A protein surface that mixes exposed hydrophobic side chains, acidic groups and open backbone asks three things of a binder at once: to cover the first, compensate the second and hydrogen-bond to the third. The bacterial SUF system NifU family Fe-S cluster assembly protein presents such a site, where a strand lies beside the C-terminal helix. The binder is an antibody Fv with a heavy chain (HC) and a light chain (LC). All structures and changes in binding described here are computed, and none is measured.

The target sequence is: MELDNINSLYNDILIEHYQRPFNKKIIENYNIKQEGINPSCGDELELYLKINNQKVEDLSFQGKGCSVSIASASIMCYLISTLKEYNIKDIKDLIDNIIDYIKGKIEYENIFNENFRELKQEFQDLLALKDIYKIPVRLKCALLSWITLKEILEELT

The starting design is: VH: QVQLVQSGAEVKKPGASVKVSCKASGYTFTNYAMHWVRQAPGQRLEWMGWIIIGIDITRYSQKFQDRVTITRDTSTTTAYMELSSLRSEDTAVYYCALGERKEVHTPIDIWGQGTMVTVSS VL: DIVMTQSPDSLAVSLGERATINCKSSQSVFLSIIQRNLLAWYQQKPGQPPNLLIYWASTRASGVPDRFSGSGSGTDFTLTISSLQAEDVAVYYCHQYLKRPHTFGGGTKVEIK

Computed backbone of the complex, before any changes:
Amino acid sequence: MELDNINSLYNDILIEHYQRPFNKKIIENYNIKQEGINPSCGDELELYLKINNQKVEDLSFQGKGCSVSIASASIMCYLISTLKEYNIKDIKDLIDNIIDYIKGKIEYENIFNENFRELKQEFQDLLALKDIYKIPVRLKCALLSWITLKEILEELT
Amino acid sequence: QVQLVQSGAEVKKPGASVKVSCKASGYTFTNYAMHWVRQAPGQRLEWMGWIIIGIDITRYSQKFQDRVTITRDTSTTTAYMELSSLRSEDTAVYYCALGERKEVHTPIDIWGQGTMVTVSS
Amino acid sequence: DIVMTQSPDSLAVSLGERATINCKSSQSVFLSIIQRNLLAWYQQKPGQPPNLLIYWASTRASGVPDRFSGSGSGTDFTLTISSLQAEDVAVYYCHQYLKRPHTFGGGTKVEIK
């Protein structure tokens, strides 16, 4: 099963994001776009951002591929869209921590340092990506959207 | 038809500043990044920096960070590069150039005609 | 900074013969999210701006003749002119656009032998 997580609650979160993906569309007023591909699974992704005053006003995606890649992109767009008051430099730092979490290098609690501590309660959809790294093919699927966004923000910061 | 037209040649003394303009036409100015690249006589091309027009974000080569300012005016579809504290080694042709997409990693495709800046005492 | 090193500095080739220009980067120029090497080749004739020949290491730009091809990956790249024409006399530059500052090679002057 492509959408399979050890905890049944987390599996419901993945299914929700796959079946009703957040912001899976092309936003009208984007000023940055970026392709992301994962040849291992045939995943294809395109991110659309509206950047204003060094903040992310809107974030959306189009894509095709495995259900994990779609669900992960939906989770990303959902969570990052709540960060409209954060500078893109801070968002890039948060993305770095989230990528390490998905890779299994840090625990969920360790994503949120002093600058992000208020996000711990609101970012719990990330728990749906817990232990994905244990299946290497799924890891690449789960990371695609996040590393694509990181690349954009790296160039803007 | 996409076109980048630069201001004319300039002769400057050491310590002065120069401001080169680049007028864009034939495309949506705010959808693209504009690069500035220079070439001293007989030397390689040297990237100076860029501006992502639509979001007004500039990034400079560290070599020029303290002396270069890149700006744009969306109402006139014109970009500017100002280089201050000029030295004789700043004698070069200065190009504006266009990356064609809203992506952050696009090759430079369309170039302005170049602006010769000569710095001599 | 990613240093771009071209060889040779100059090259003399008979009309109709193959010209081969090498470019080495000090770091990989591969971008995994798009599976492309962000390496371009430019042709520059005296008094003119550069003209884009190749991007993504091997993709020919629009209007560029079939005799121009690019190859390589990671850090080692080659521009090949399969059958040199008189109008191909120029200086050729490789260019990486992965990491700031975007850097150019030192150039290779191609002449008729």

Numbering is sequential along each chain rather than by an antibody scheme, and residues without an HC or LC label belong to the target.

The first mutant has leucine in place of HC Ile52, alanine in place of HC Ile55, phenylalanine in place of HC Glu103 and arginine in place of LC Leu31. Both isoleucines rest on Ile32, with HC Ile55 also covering Asn31, Ile51 and Leu156, while HC Glu103 meets Lys33 and LC Leu31 meets Glu151. The mutant greatly underperforms the starting design in silico. It yields no reliable pose, so lost hydrophobic cover is only a conjecture.

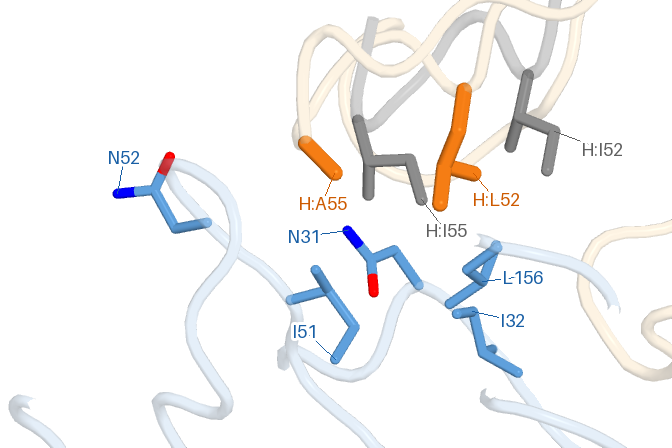
Alanine in place of HC Ile55 and leucine in place of HC Ile52 near Asn31, Ile32, Ile51 and Leu156, with old side chains gray, new ones orange and target residues blue. Each close-up shows one of several predicted models, with close polar atoms joined by dashes; only those that persist from model to model count as bonds in the text.

Glycine in place of LC Arg100 removes a salt bridge to Glu155 and hydrogen bonds to the backbone of Glu155 and Thr157. The change is predicted to be neutral and is not kept. Glycine hardly reaches the target, but HC Trp50 and LC His102 now engage Glu155, which may compensate.

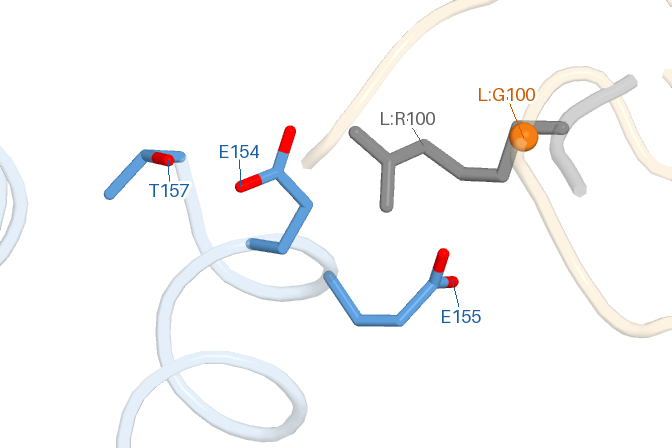
Glycine in place of LC Arg100, with Glu154, Glu155 and Thr157.

Another mutant combines alanine in place of HC Ile52, arginine in place of HC Ile57 and of HC Lys102, and phenylalanine in place of LC Leu98. HC Ile52 contacts Ile32, and HC Lys102 lies along Tyr30 and Asn31 with backbone bonds to Tyr30 and Lys33; the other two only graze the target. Predicted binding is far worse. With no dependable model of the complex, the cause remains open.

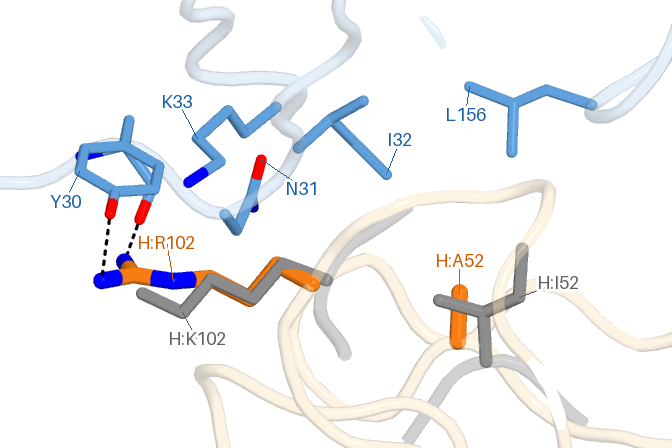
Arginine in place of HC Lys102 and alanine in place of HC Ile52, beside Tyr30, Asn31, Ile32 and Lys33.

Lysine in place of HC Ile55 and threonine in place of HC Val104 alter two residues that flank Ile32, the valine also touching Glu155. The pair is predicted to be strongly deleterious. No pose can be trusted, but both changes bring polar groups to a hydrophobic patch, where shedding water would be costly.

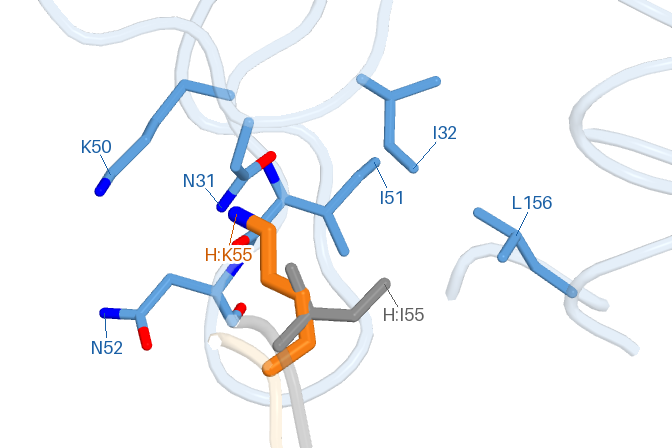
Lysine in place of HC Ile55, laid onto the earlier pose near Asn31, Ile32, Ile51 and Leu156.

Arginine in place of HC Ile55 comes with leucine in place of HC Ile57, phenylalanine in place of LC Ile33 and arginine in place of LC Leu98. Besides the hydrophobic patch and two marginal contacts, this affects the spot where LC Ile33 nestles among Gln34, Ile147, Thr148 and Glu151 and pairs its backbone with Ile37. By the score, the mutant is far inferior. It has no convincing pose; charge on the patch or crowding by the ring could be responsible.

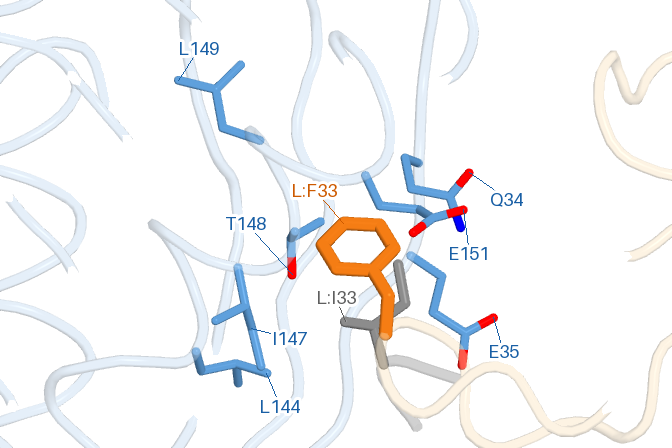
Phenylalanine in place of LC Ile33, laid onto the earlier pose among Gln34, Ile147, Thr148 and Glu151.

Arginine in place of HC Ala33 lengthens a residue that has no steady target contact. This change is predicted to be helpful, and the mutant becomes the running best. The arginine only brushes Glu155, while HC Trp50 gains packing on Glu155 and HC Val104 on Ile152; HC Ile55 loses Leu156, and HC Lys102 its bond to Lys33. Attraction to the acidic helix, with some resettling of the neighbors, is a plausible explanation.

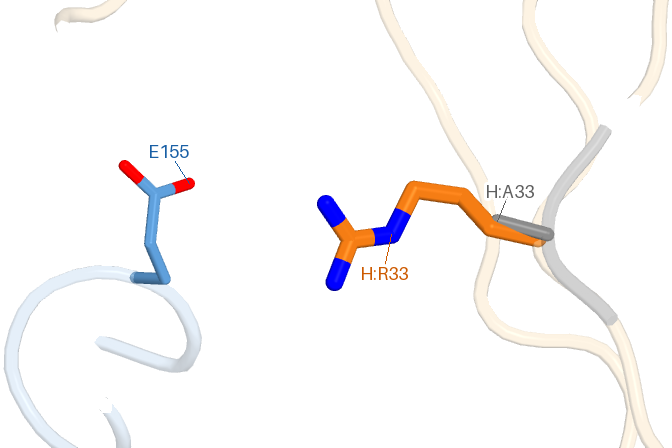
Arginine in place of HC Ala33, with Glu155.

On this background, one mutant carries aspartate in place of LC Ile33, valine in place of LC Ile34, tryptophan in place of LC Tyr97 and glycine in place of LC Arg100. The isoleucines contact the helix and Glu35 respectively, the tyrosine has no stable partner, and the arginine holds Glu155 and Thr157. The set is predicted to be very harmful. Its placement is unresolved, though an aspartate would probably be repelled by Glu151.

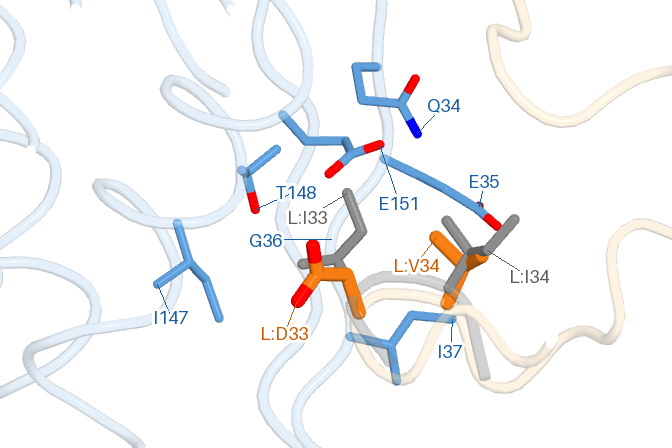
Aspartate in place of LC Ile33 and valine in place of LC Ile34, laid onto the earlier pose near Glu35, Ile37, Thr148 and Glu151.

Lysine in place of both LC Ile33 and LC Arg100 revisits the contacts with Ile147, Thr148 and Glu151 and the bridge to Glu155. The mutant is predicted to bind much worse and finds no secure pose. Since even glycine was tolerated at LC position 100, suspicion falls on LC position 33, perhaps too enclosed for a long, charged side chain.

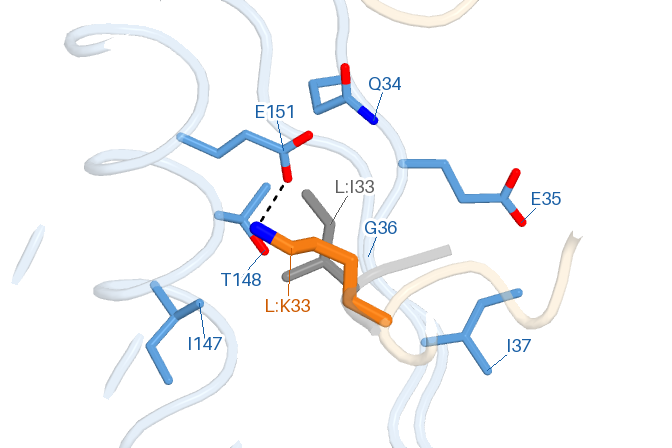
Lysine in place of LC Ile33, among Gln34, Ile37, Ile147, Thr148 and Glu151.

Tyrosine in place of HC Ile52 is paired with arginine in place of HC His105. By now the isoleucine only skims Ile32 and Leu156, while the histidine hydrogen-bonds to Glu151 and lies against Glu155. The mutant outperforms the running best in silico and replaces it. The tyrosine packs on Ile32 and Leu156, and the arginine bridges both glutamates and bonds to the Glu151 backbone, although LC Arg100 loses its salt bridge. Fuller packing and charge pairing may both contribute.

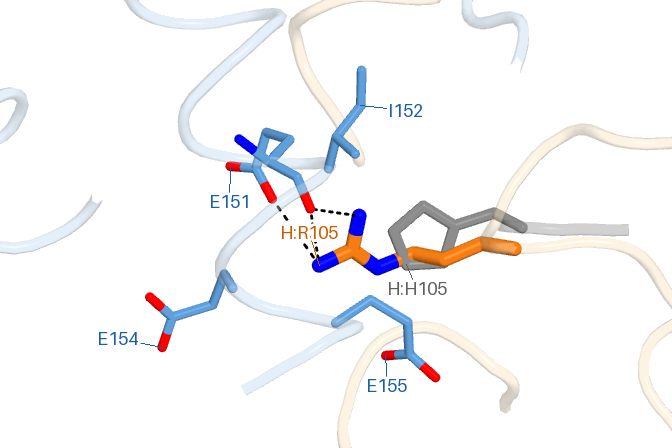
Arginine in place of HC His105, with Glu151, Ile152, Glu154 and Glu155.

Leucine in place of LC Ile34 reshapes a side chain resting on Glu35. The change is predicted to be harmless but no improvement, and the running best stands. Leucine makes the same contact, suggesting that branching matters little here.

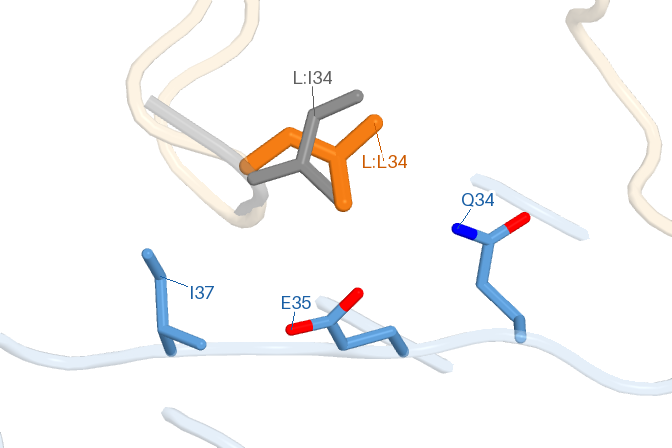
Leucine in place of LC Ile34, beside Gln34, Glu35 and Ile37.

The same change recurs alongside leucine in place of HC Val104, asparagine in place of LC Ile33 and tyrosine in place of LC His102. The valine sits among Ile32, Ile152, Glu155 and Leu156, LC Ile33 lies between strand and helix, and the histidine bonds to Glu155. The mutant is superior by the score, and all four changes are carried forward. Both leucines and the tyrosine keep their predecessors' partners, while the asparagine retains the backbone pairing with Ile37 and adds a hydrogen bond to Thr148. HC Tyr52 now bonds to the Asn31 backbone, and HC Lys102 regains Lys33. A snugger fit and added hydrogen bonding are likely reasons, but no single change can take the credit.

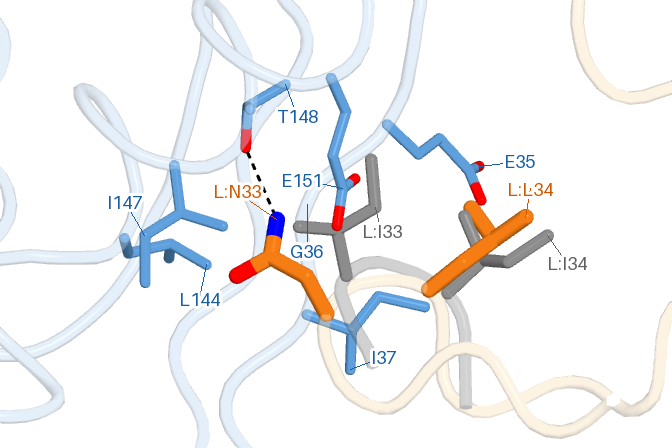
Asparagine in place of LC Ile33 and leucine in place of LC Ile34, near Glu35, Ile37, Ile147, Thr148 and Glu151.

Phenylalanine in place of HC Tyr52 is joined by aspartate in place of HC Arg105, lysine in place of LC Leu31 and valine in place of LC Gln35. The old residues contact, in turn, Asn31 and Ile32, Glu151 and Glu155, Glu151, and Ile37 and Pro39. This mutant underperforms by a wide margin in silico. The lysine gains a salt bridge to Glu151 and the valine keeps the glutamine's packing, but the bond to Asn31 disappears and the aspartate abandons the helix for Gln34. Reversing the charge beside two glutamates probably accounts for part of the loss.

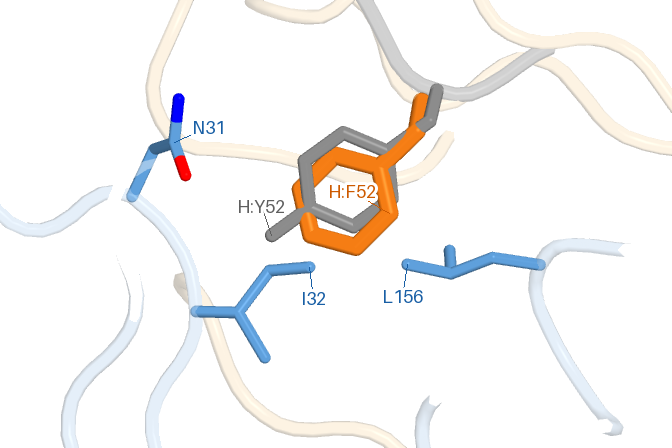
Phenylalanine in place of HC Tyr52, with Asn31, Ile32 and Leu156.

Tryptophan in place of HC Asn31 and glutamate in place of HC Lys102 change two residues that lie against the target's Asn31, the lysine also bonding to Tyr30 and Lys33. Together they are predicted to be highly deleterious. The tryptophan finds no lasting contact, the glutamate keeps the packing but loses the Tyr30 bond, and HC Glu103 loses a salt bridge to Lys33. A carboxylate cannot donate a hydrogen bond to a backbone carbonyl, which may explain some of the effect.

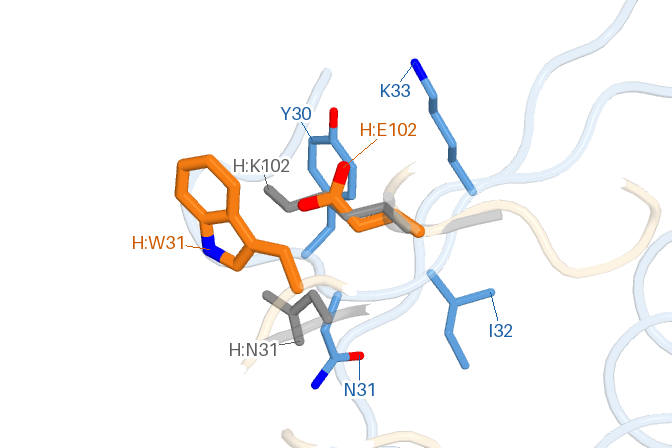
Glutamate in place of HC Lys102 and tryptophan in place of HC Asn31, along Tyr30, Asn31, Ile32 and Lys33.

Taken alone, phenylalanine in place of HC Tyr52 removes just the hydroxyl from a residue that bonds to the Asn31 backbone and covers Ile32. The mutant is predicted to bind worse. The ring still covers Ile32, but the bond is gone and HC Asn31 loses its contact, so the hydroxyl appears to help anchor the strand.

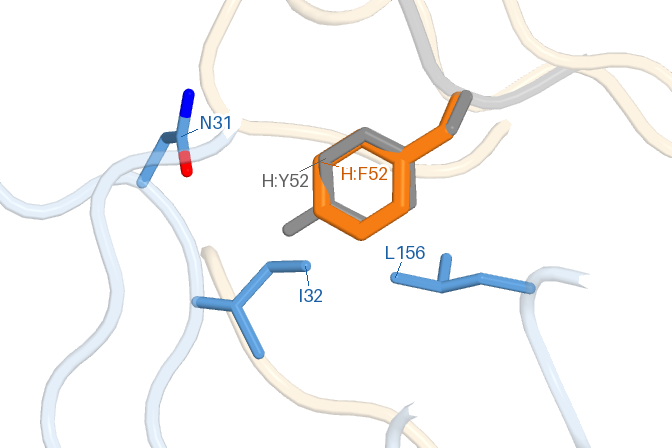
Phenylalanine in place of HC Tyr52, beside Asn31, Ile32 and Leu156.

A further mutant has glycine in place of HC Asn31, serine in place of HC Lys102, aspartate in place of HC Arg105 and serine in place of LC Leu34. These residues touch, respectively, Asn31, the Tyr30 to Lys33 stretch, Glu151 and Glu155, and Glu35. It is far inferior by the score, with no credible pose. Shortened side chains and an acid facing the acidic helix may both be to blame.

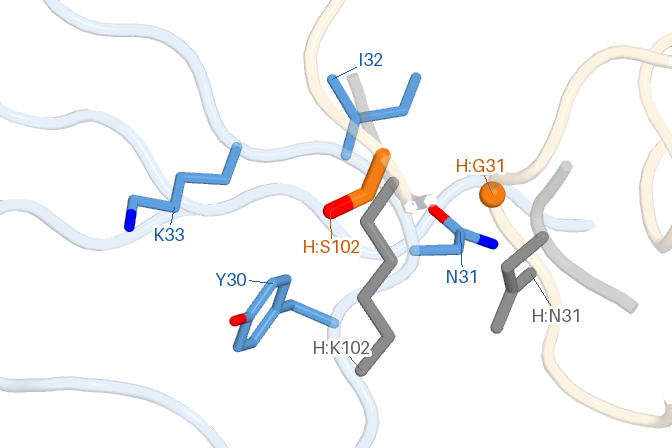
Serine in place of HC Lys102 and glycine in place of HC Asn31, along Tyr30, Asn31, Ile32 and Lys33.

Threonine in place of LC Asn33, which bonds to Thr148 and Ile37, accompanies phenylalanine in place of LC Arg36, which has no regular contact. The pair is predicted to be harmful. Threonine keeps the backbone pairing but bonds to Glu151 instead of Thr148, and the phenylalanine stays clear of the target. The switch of partner or the loss of positive charge near an acidic surface could be the cause.

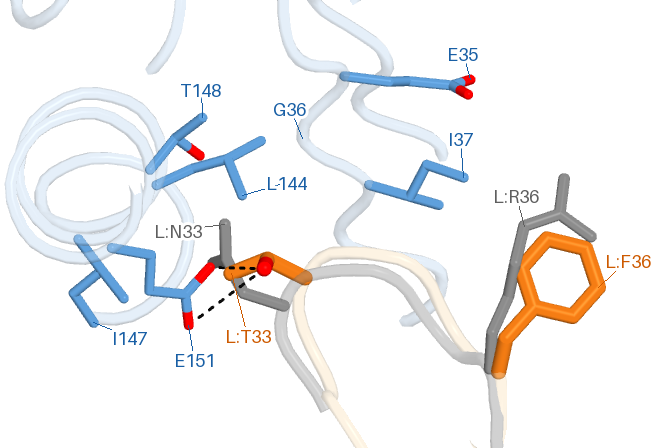
Threonine in place of LC Asn33 and phenylalanine in place of LC Arg36, with Ile37, Ile147, Thr148 and Glu151.

Methionine in place of HC Leu104 and histidine in place of LC Leu34 alter the contact with Ile32, Ile152, Glu155 and Leu156 and the packing on Glu35. Binding is predicted to be far worse. The histidine adds a bond to the Glu35 backbone, but methionine misses Ile152 and LC Asn33 no longer packs on Glu151. A branched side chain may suit the hydrophobic patch better, though these small shifts do not fully explain so large a loss.

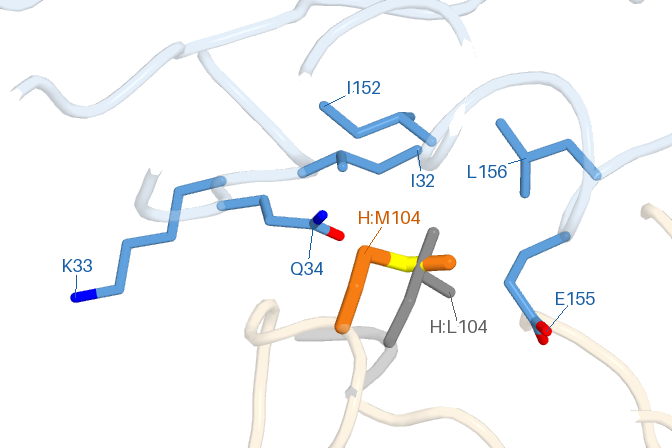
Methionine in place of HC Leu104, among Ile32, Ile152, Glu155 and Leu156.

The best design overall carries Arg33, Tyr52, Leu104 and Arg105 in the HC and Asn33, Leu34 and Tyr102 in the LC. It far outperforms the starting design in silico, with a confidently modelled interface in which HC Arg33, HC Arg105 and LC Arg100 all form salt bridges to Glu155.

Its sequence is: VH: QVQLVQSGAEVKKPGASVKVSCKASGYTFTNYRMHWVRQAPGQRLEWMGWIYIGIDITRYSQKFQDRVTITRDTSTTTAYMELSSLRSEDTAVYYCALGERKELRTPIDIWGQGTMVTVSS VL: DIVMTQSPDSLAVSLGERATINCKSSQSVFLSNLQRNLLAWYQQKPGQPPNLLIYWASTRASGVPDRFSGSGSGTDFTLTISSLQAEDVAVYYCHQYLKRPYTFGGGTKVEIK

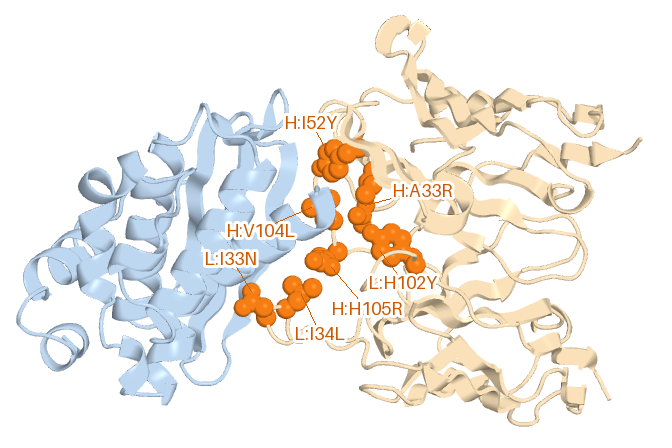
The final complex, with the target pale blue, the binder pale orange and side chains that differ from the start as orange spheres.

For this target, the predictions favor branched hydrophobic side chains at HC positions 55 and 104, covering Ile32, Ile51, Ile152 and Leu156, and a tyrosine at HC position 52 whose hydroxyl reaches the Asn31 backbone. They favor arginines at HC positions 33 and 105 facing the acidic helix around Glu155, lysine at HC position 102 along the strand, and a compact, neutral residue such as asparagine at LC position 33, paired with Ile37 and bonded to Thr148. LC Arg100 appears dispensable, at least in the starting design, and LC position 34 accepts isoleucine or leucine. Judging mostly from combined changes, they disfavor charge at HC position 55, charge or bulk at LC position 33, and acids at HC positions 102 and 105.